# Tuning a minibinder against a YdhG-like protein

The target is a YdhG-like domain-containing protein from the Terrabacteria group.

Target sequence: MEVTSKDIQAFLMTVEDKRKDDVLTLINMGKRLTKKEPKMWGTMVGFGKVHYRYKTGHEGDMFLFGFANRKQALTLYMSYDINQFDELKGLGTYKTGKGCLYIKKLSDINLDVLEKLIVKATNQLKNSDMITVVE

Starting minibinder: MPKLLPILSLLEKFETKDYVGEVIQNFVYDSDDYTEEEKKKAAEEIAKKFAKKYGLKASYSIDEEDVVSIYLYKKK

A model of the two together, with the target as the first chain:
């Protein structure tokens, strides 16, 4: 599901005060690193658009980079296997999950390392055989 | 009713006695506010849709981070 920039303003109004600066930082970072405007994918903020097709033949559309403001943590999406990247070693305090990175607050994170991680992970997606860049 | 949002993930394979299973898609819930019963029912529903779509046995799992994995099985 893909939405307009008006939905971003509505999303920002839902963000708790303690998280607003972090969310704005992620939005500005995503715009700069992807050269795309943020759009809502359900409750996730996404940048860019790719089409994926797994070997099983299952396929769909997704953003290239995105995040969600979840109750327990900011959840970032940039790779199907986040644990492969050496940049995690210098990133700070985080958790990883299936295809995602959990960050409680950006003050726990080395933002320069996060930027390098996002660039490296999204470049890997662009070069993947199962991924086609759409936007 | 809970809404599930697709995310990219590794396609992992595993075997049971009679089947080879494979993750077809991972999802997350669109909200933190669902009950355990609501989350379970939504995952069951989407597994049934994948089973019907692909004509295969399907199951699901929900991990401790509320990531839903949908599995399809082929008989050995």
């Amino acid at each position: 599901m893909e939405v307009t920039s008006k939905d971003i303003q509505a999303f920002l109004m839902t963000v708790e005060d303690k998280r607003k600066d972090d969310v704005l930082t992620l939005i500005n970072m995503g715009k700069r690193l992807t050269k795309k405007e943020p759009k809502m994918w359900g409750t996730m903020v996404g940048f860019g658009k790719v089409h994926y097709r797994y070997k099983t033949g299952h396929e769909g559309d997704m953003f290239l980079f995105g995040f969600a403001n979840r109750k327990q943590a900011l959840t970032l999406y940039m790779s199907y296997d986040i644990n492969q990247f050496d940049e995690l070693k210098g990133l700070g305090t985080y958790k990883t999950g299936k295809g995602c990175l959990y960050i409680k607050k950006l003050s726990d994170i080395n933002l320069d390392v996060l930027e390098k991680l996002i660039v490296k992970a999204t470049n890997q997606l662009k070069n993947s055989d199962m991924i086609t860049v759409v936007e | 009713m809970p809404k599930l949002l697709p995310i990219l993930s590794l396609l992992e394979k595993f075997e049971t006695k009679d089947y080879v299973g494979e993750v077809i898609q991972n999802f997350v819930y669109d909200s933190d506010d669902y009950t355990e019963e609501e989350k379970k029912k939504a995952a069951e529903e989407i597994a049934k849709k994948f089973a019907k779509k692909y004509g295969l046995k399907a199951s699901y799992s929900i991990d401790e981070e509320d990531v839903v994995s949908i599995y399809l099985y082929k008989k050995k």

Every structure and binding effect here, however plausible, is computed rather than measured.

## The binder's N-terminal loop and its surroundings

The first mutant, L8->S, replaces a binder leucine that nestles against target Y52, M62, Y80 and L125. The result is a large predicted loss. Serine only grazes the nearby target residues, and is probably too small and polar for this hydrophobic pocket. The starting design remains the incumbent, the best so far.

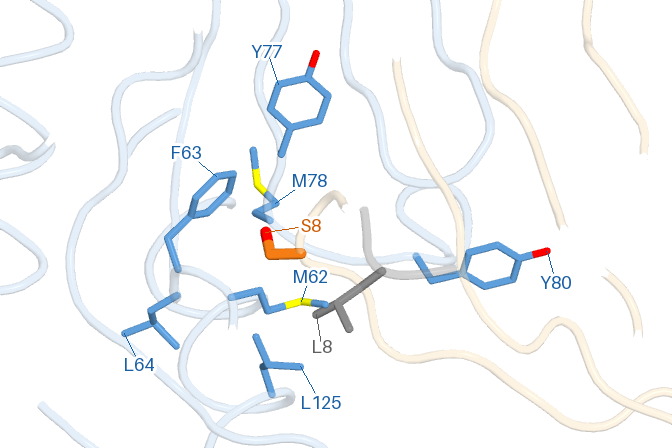
L8->S near target M62, Y80 and L125, with the old side chain gray, the new one orange and target residues blue. These views use one predicted model apiece and draw its polar contacts as dashes; the text follows the consensus of the predictions, so the two can differ.

L11->M + E22->L + Q25->L + D33->I alters residues that respectively touch target Y54, touch T56, hydrogen-bond to Y52 and H58, and form a salt bridge with K71. It is predicted to weaken binding sharply. M11 and L25 stay in contact, but the hydrogen bonds and salt bridge vanish, a likely cost of removing polar groups.

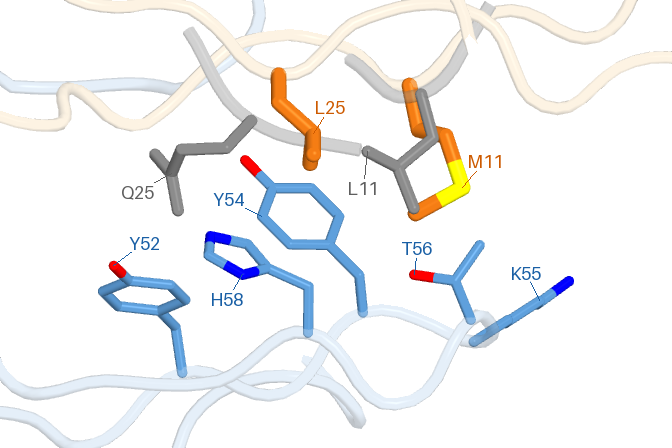
Q25->L and L11->M beside target Y52, Y54 and H58.

S9->D changes a serine whose backbone hydrogen-bonds to target Y54. The swap is computed to be unfavorable. Aspartate instead meets target K98 and bonds to the G99 backbone, which apparently fails to repay the lost link.

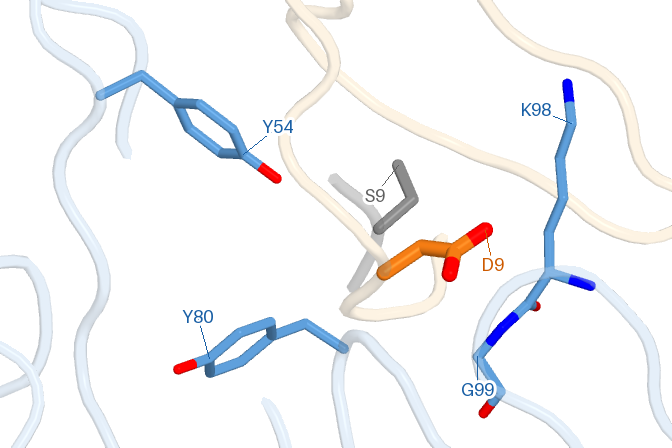
S9->D with target Y54, K98 and G99.

L8->W + L10->G + L11->E + E22->Y replaces the pocket leucine, a leucine sharing a backbone hydrogen bond with target Y80, and the residues against target Y54 and T56. This is a predicted gain, and the mutant becomes the incumbent.

W8 keeps leucine's partners, adds target V50, M78, S79 and I131, and hydrogen-bonds to the F63 backbone. E11 bonds to target T56 and the backbone of K55 and T56. Y22 still rests on T56, while G10 gives up the bond to Y80. A fuller pocket and new polar anchoring could both help, but neither is isolated.

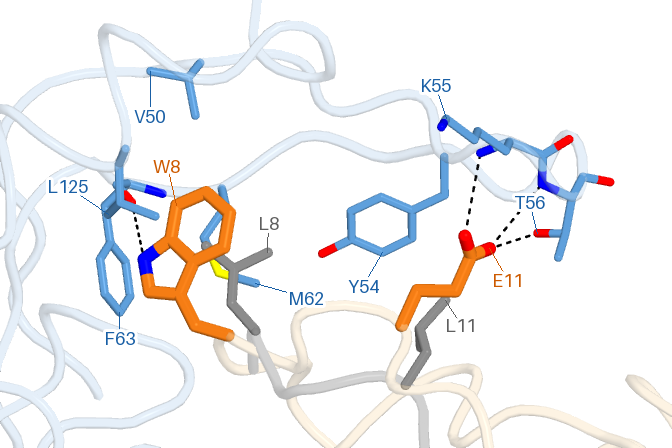
L8->W and L11->E among target V50, K55, T56, M62 and F63.

## The third strand and the pocket

Y29->R replaces a strand tyrosine whose backbone bonds to target R70. It is predicted to diminish binding. The new arginine sits close to R70, so repulsion between positive charges is the likely cause.

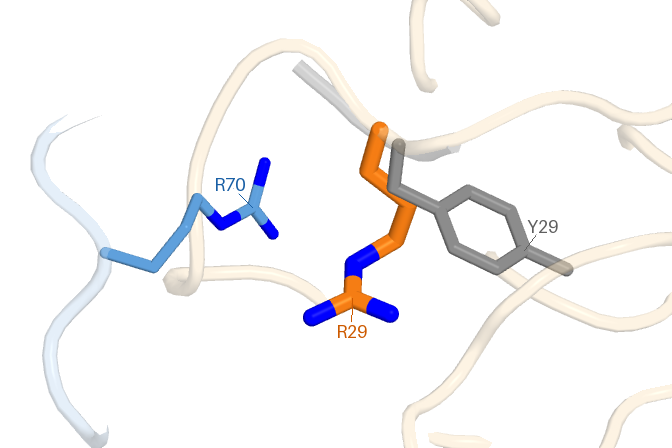
Y29->R beside target R70.

W8->L + E11->Q + I24->T + S61->E changes the pocket tryptophan, the glutamate bonded to target K55 and T56, an isoleucine against T56 and H58, and a serine skimming K98. It is predicted to be tolerated, with no clear change, so the incumbent stays. L8 reaches less of the pocket, Q11 retains the bond to K55, T24 keeps its neighbors, and E61 forms a salt bridge with target K98. Gains and losses may cancel.

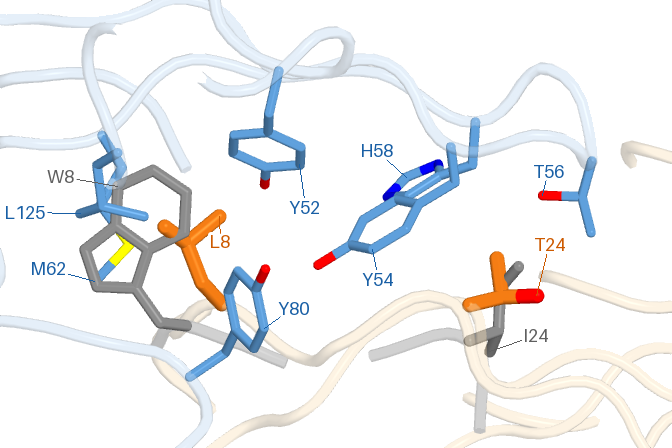
W8->L and I24->T with target Y52, T56, H58 and M62.

V28->T alters a valine that only brushes target M44, R70 and Y77. The swap is computed to be favorable and is carried forward. Threonine is shaped much like valine but carries a hydroxyl, and it now hydrogen-bonds to target R70. Gaining that bond without extra bulk probably explains the benefit.

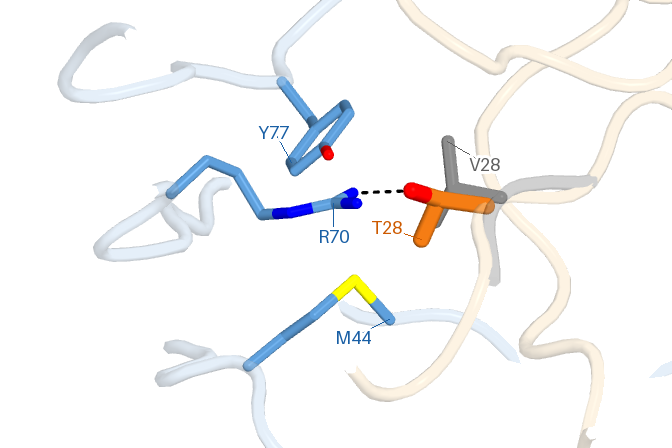
V28->T near target M44, R70 and Y77.

W8->L + E11->P + Y29->F revisits the pocket residue, the glutamate at target K55 and T56, and the tyrosine beside R70. A predicted loss follows. F29 makes a backbone bond to R70, but leucine fills less of the pocket, and proline lies against target Y80 and M130 without glutamate's hydrogen bonds. Those bonds may help distinguish this mutant from the earlier one carrying L8 and Q11.

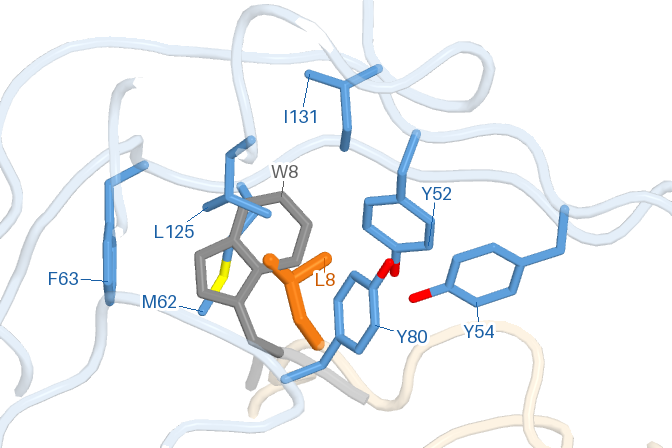
W8->L amid target Y52, M62, F63, L125 and I131.

W8->Y + T28->M + S31->W + D33->E changes the pocket residue, the threonine bonded to target R70, a serine near R70, and the aspartate paired with K71. The combination is predicted to be severely damaging. No reliable bound arrangement emerges, so contacts cannot say which swap is responsible.

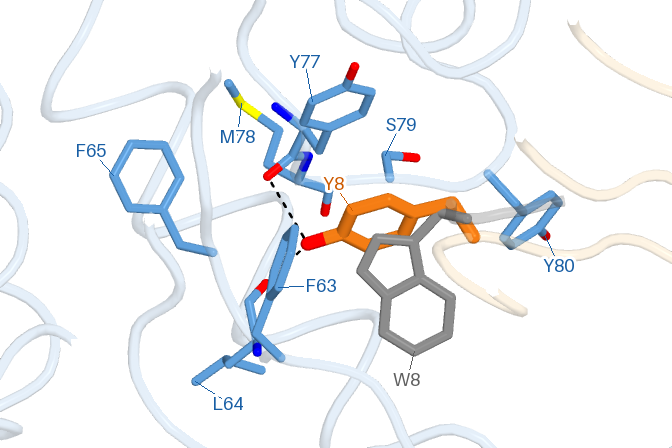
W8->Y near target F63, Y77, M78 and Y80.

## The first strand and nearby loops

L5->F enlarges a leucine lying against target G42 and M44. It is predicted to weaken binding. Phenylalanine keeps G42 but trades M44 for target M1, and binder D30 loses its backbone bond to target T43. The ring may fit poorly enough to disturb the neighboring loop.

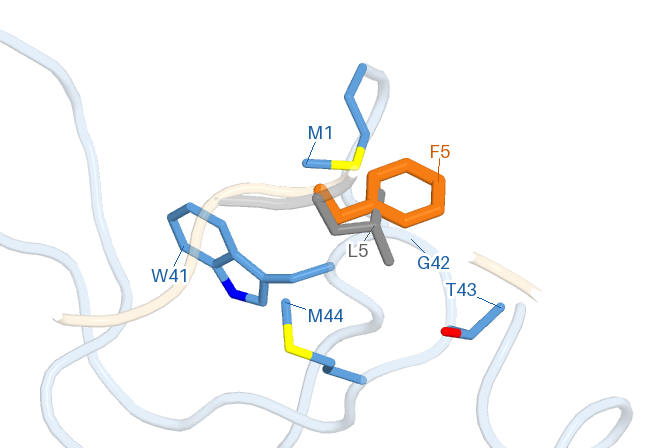
L5->F with target M1, G42, T43 and M44.

I7->D + W8->I + G10->Y + D30->L replaces an isoleucine against target M44 and Y77, the pocket tryptophan, and residues whose backbones bond to target Y54 and T43. The predicted loss is large, and the binder cannot be placed with confidence. Putting a charge on a hydrophobic patch is one possible cause, though there are no contacts to confirm it.

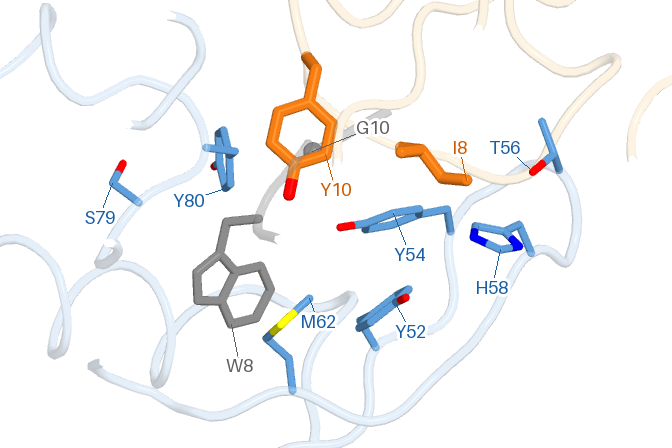
W8->I and G10->Y, laid onto the incumbent's pose, near target Y52, Y54, M62 and Y80.

## The polar rim

Q25->I + D32->E + S61->A + E64->I alters residues that respectively bond to target Y52 and H58, form a salt bridge with R70, bond to K98, and graze K95. It is computed to be unfavorable. I25 touches H58 without hydrogen bonding, E32 stays in contact but loses the salt bridge, and A61 and I64 make no lasting contact. The missing polar interactions probably add up.

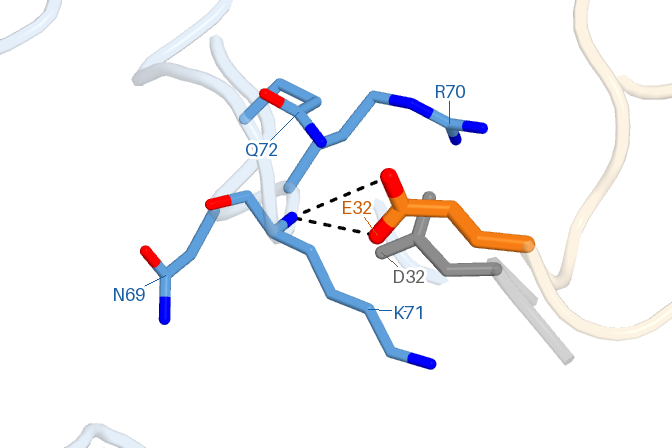
D32->E beside target R70 and K71.

E11->R + Y29->R + V67->L changes the glutamate bonded to target K55 and T56, the tyrosine by R70, and a valine skimming C100 and Y102. It is predicted to diminish binding greatly, leaving no trustworthy pose. Y29->R was already a predicted loss alone, and another arginine near target K55 could add repulsion.

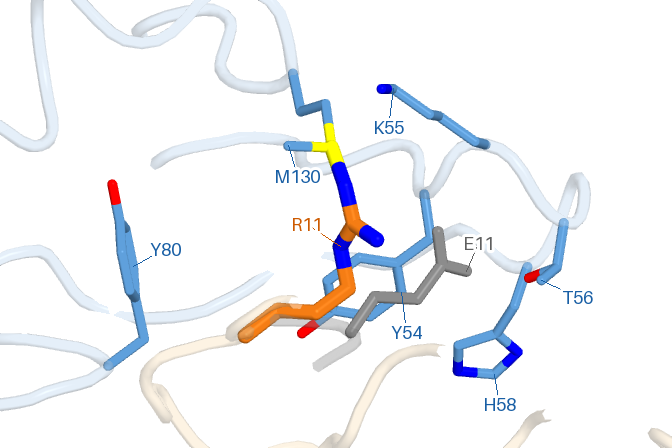
E11->R with target Y54, K55 and T56.

E11->D + D30->S + S31->A + E65->D trims the same glutamate, along with residues bonded to target T43, near R70, and paired with K95. The mutant is predicted to be damaging. The latter three positions keep their contacts, but D11 loses target T56, perhaps because it is too short. Binder D33 also loses its salt bridge to target K71, so the blame may be shared.

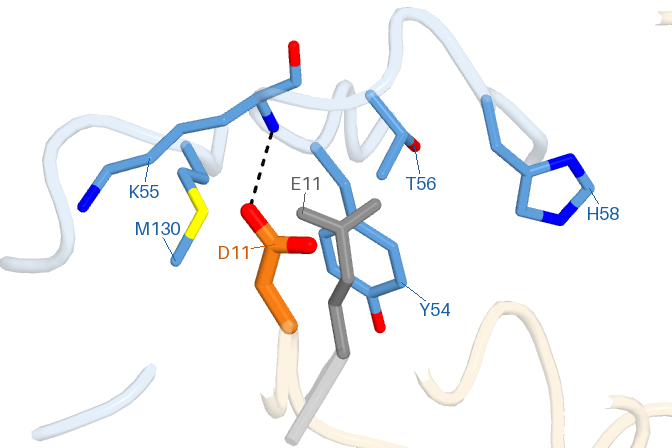
E11->D near target K55, T56 and M130.

V23->Y + N26->D + K39->L changes two strand residues and a helix residue, of which only N26 even brushes the target, at K98. The set is predicted to strengthen binding and becomes the incumbent.

Y23 now leans on target K98, while D26 and L39 make no persistent contact. Elsewhere, binder E12 gains a salt bridge to K98, and W8 a hydrogen bond to the target's L64 backbone. A ring and a carboxylate suit lysine's long hydrocarbon stem and charged tip, a plausible explanation, although no swap was tested alone.

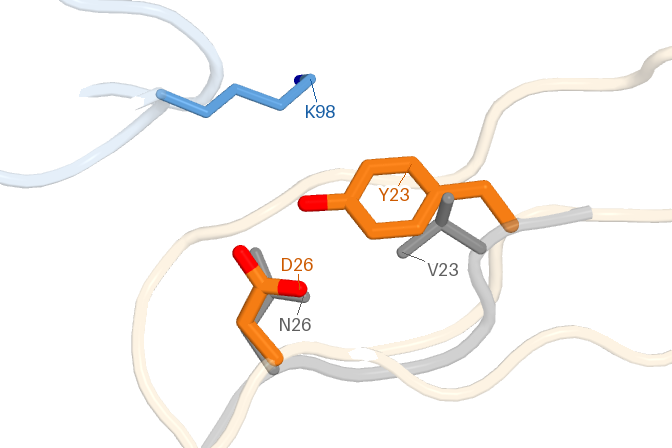
V23->Y and N26->D around target K98.

E11->K + F50->E + E65->N + V67->Y replaces the glutamate at target K55 and T56, a helix phenylalanine against H58, the glutamate paired with K95, and the valine near Y102. It is computed to be highly unfavorable. Without a dependable pose the cause is uncertain, though reversing a charge and removing an aromatic contact are both candidates.

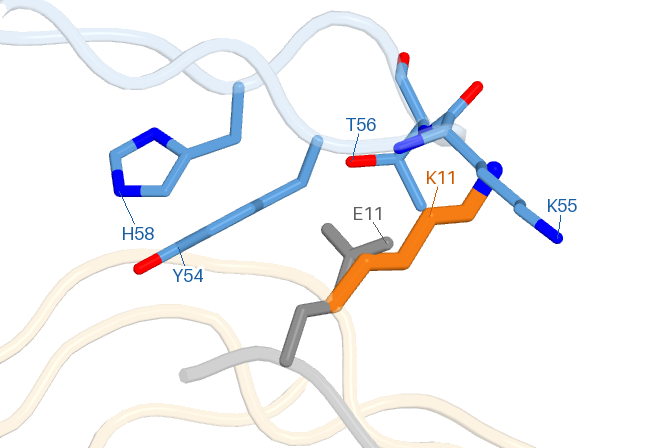
E11->K, laid onto the incumbent's pose, beside target Y54, K55 and T56.

Q25->R changes only the glutamine that hydrogen-bonds to target Y52 and H58. It brings a steep predicted loss. Arginine touches both but bonds to target Y54 instead, and binder I24 loses contact with target T56 and H58. Leucine and isoleucine also lost the original bonds, suggesting that glutamine's reach and neutral amide suit this site.

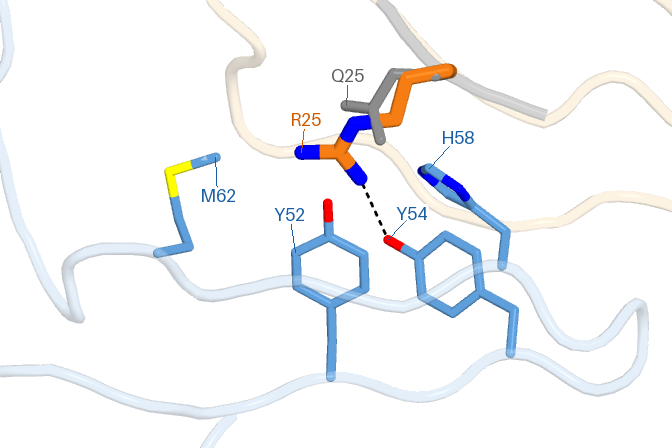
Q25->R among target Y52, Y54 and H58.

E11->W + E12->Q + D30->Y replaces acids that respectively bond to target K55 and T56, pair with K98, and bond to T43 and R70. The mutant is predicted to weaken binding drastically. W11 makes contact without hydrogen bonds, Q12 exchanges the salt bridge for a hydrogen bond, and Y30 bonds only through its backbone, to T43. W8 also loses its bonds to the target backbone. Added bulk seems a poor substitute for this polar network.

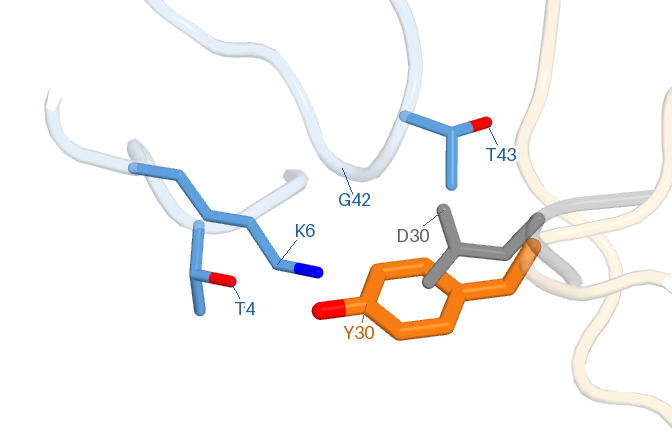
D30->Y near target G42 and T43.

## The whole interface

The best design carries L8->W + L10->G + L11->E + E22->Y, then V28->T, then V23->Y + N26->D + K39->L, for a large predicted gain over the start.

Final sequence: MPKLLPIWSGEEKFETKDYVGYYIQDFTYDSDDYTEEELKKAAEEIAKKFAKKYGLKASYSIDEEDVVSIYLYKKK

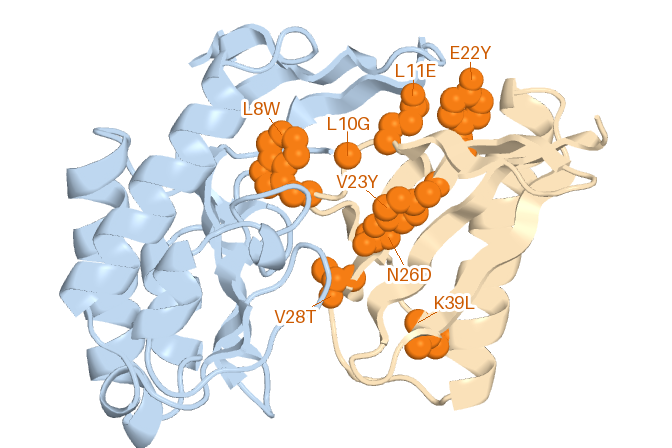
The final complex, with the target pale blue, the binder pale orange and side chains that differ from the start as orange spheres.

The predictions favor a large hydrophobic residue at binder position 8, in the pocket lined by target Y52, M62 and L125. Tryptophan fills it most fully and bonds to the target backbone, although leucine is tolerated in one combination. Nearby, aliphatic L5 and I7 cover target M44.

Around that core, they favor well-matched polar groups: glutamate at 11 for target K55 and T56, glutamine at 25 for Y52 and H58, and threonine at 28 for R70. Positions 25 and 28 have support from single swaps. The case for E11 rests on combined mutants, as does that for D30 at target T43, Y23 and E12 at K98, and an acid at 65 facing K95.

They argue against a small polar residue in the pocket, phenylalanine at 5, aspartate at 9, arginine at 25 or 29, and probably positive charge at 11. Mutants that trade the rim's hydrogen-bonding side chains for hydrophobic ones are also repeatedly predicted to weaken binding.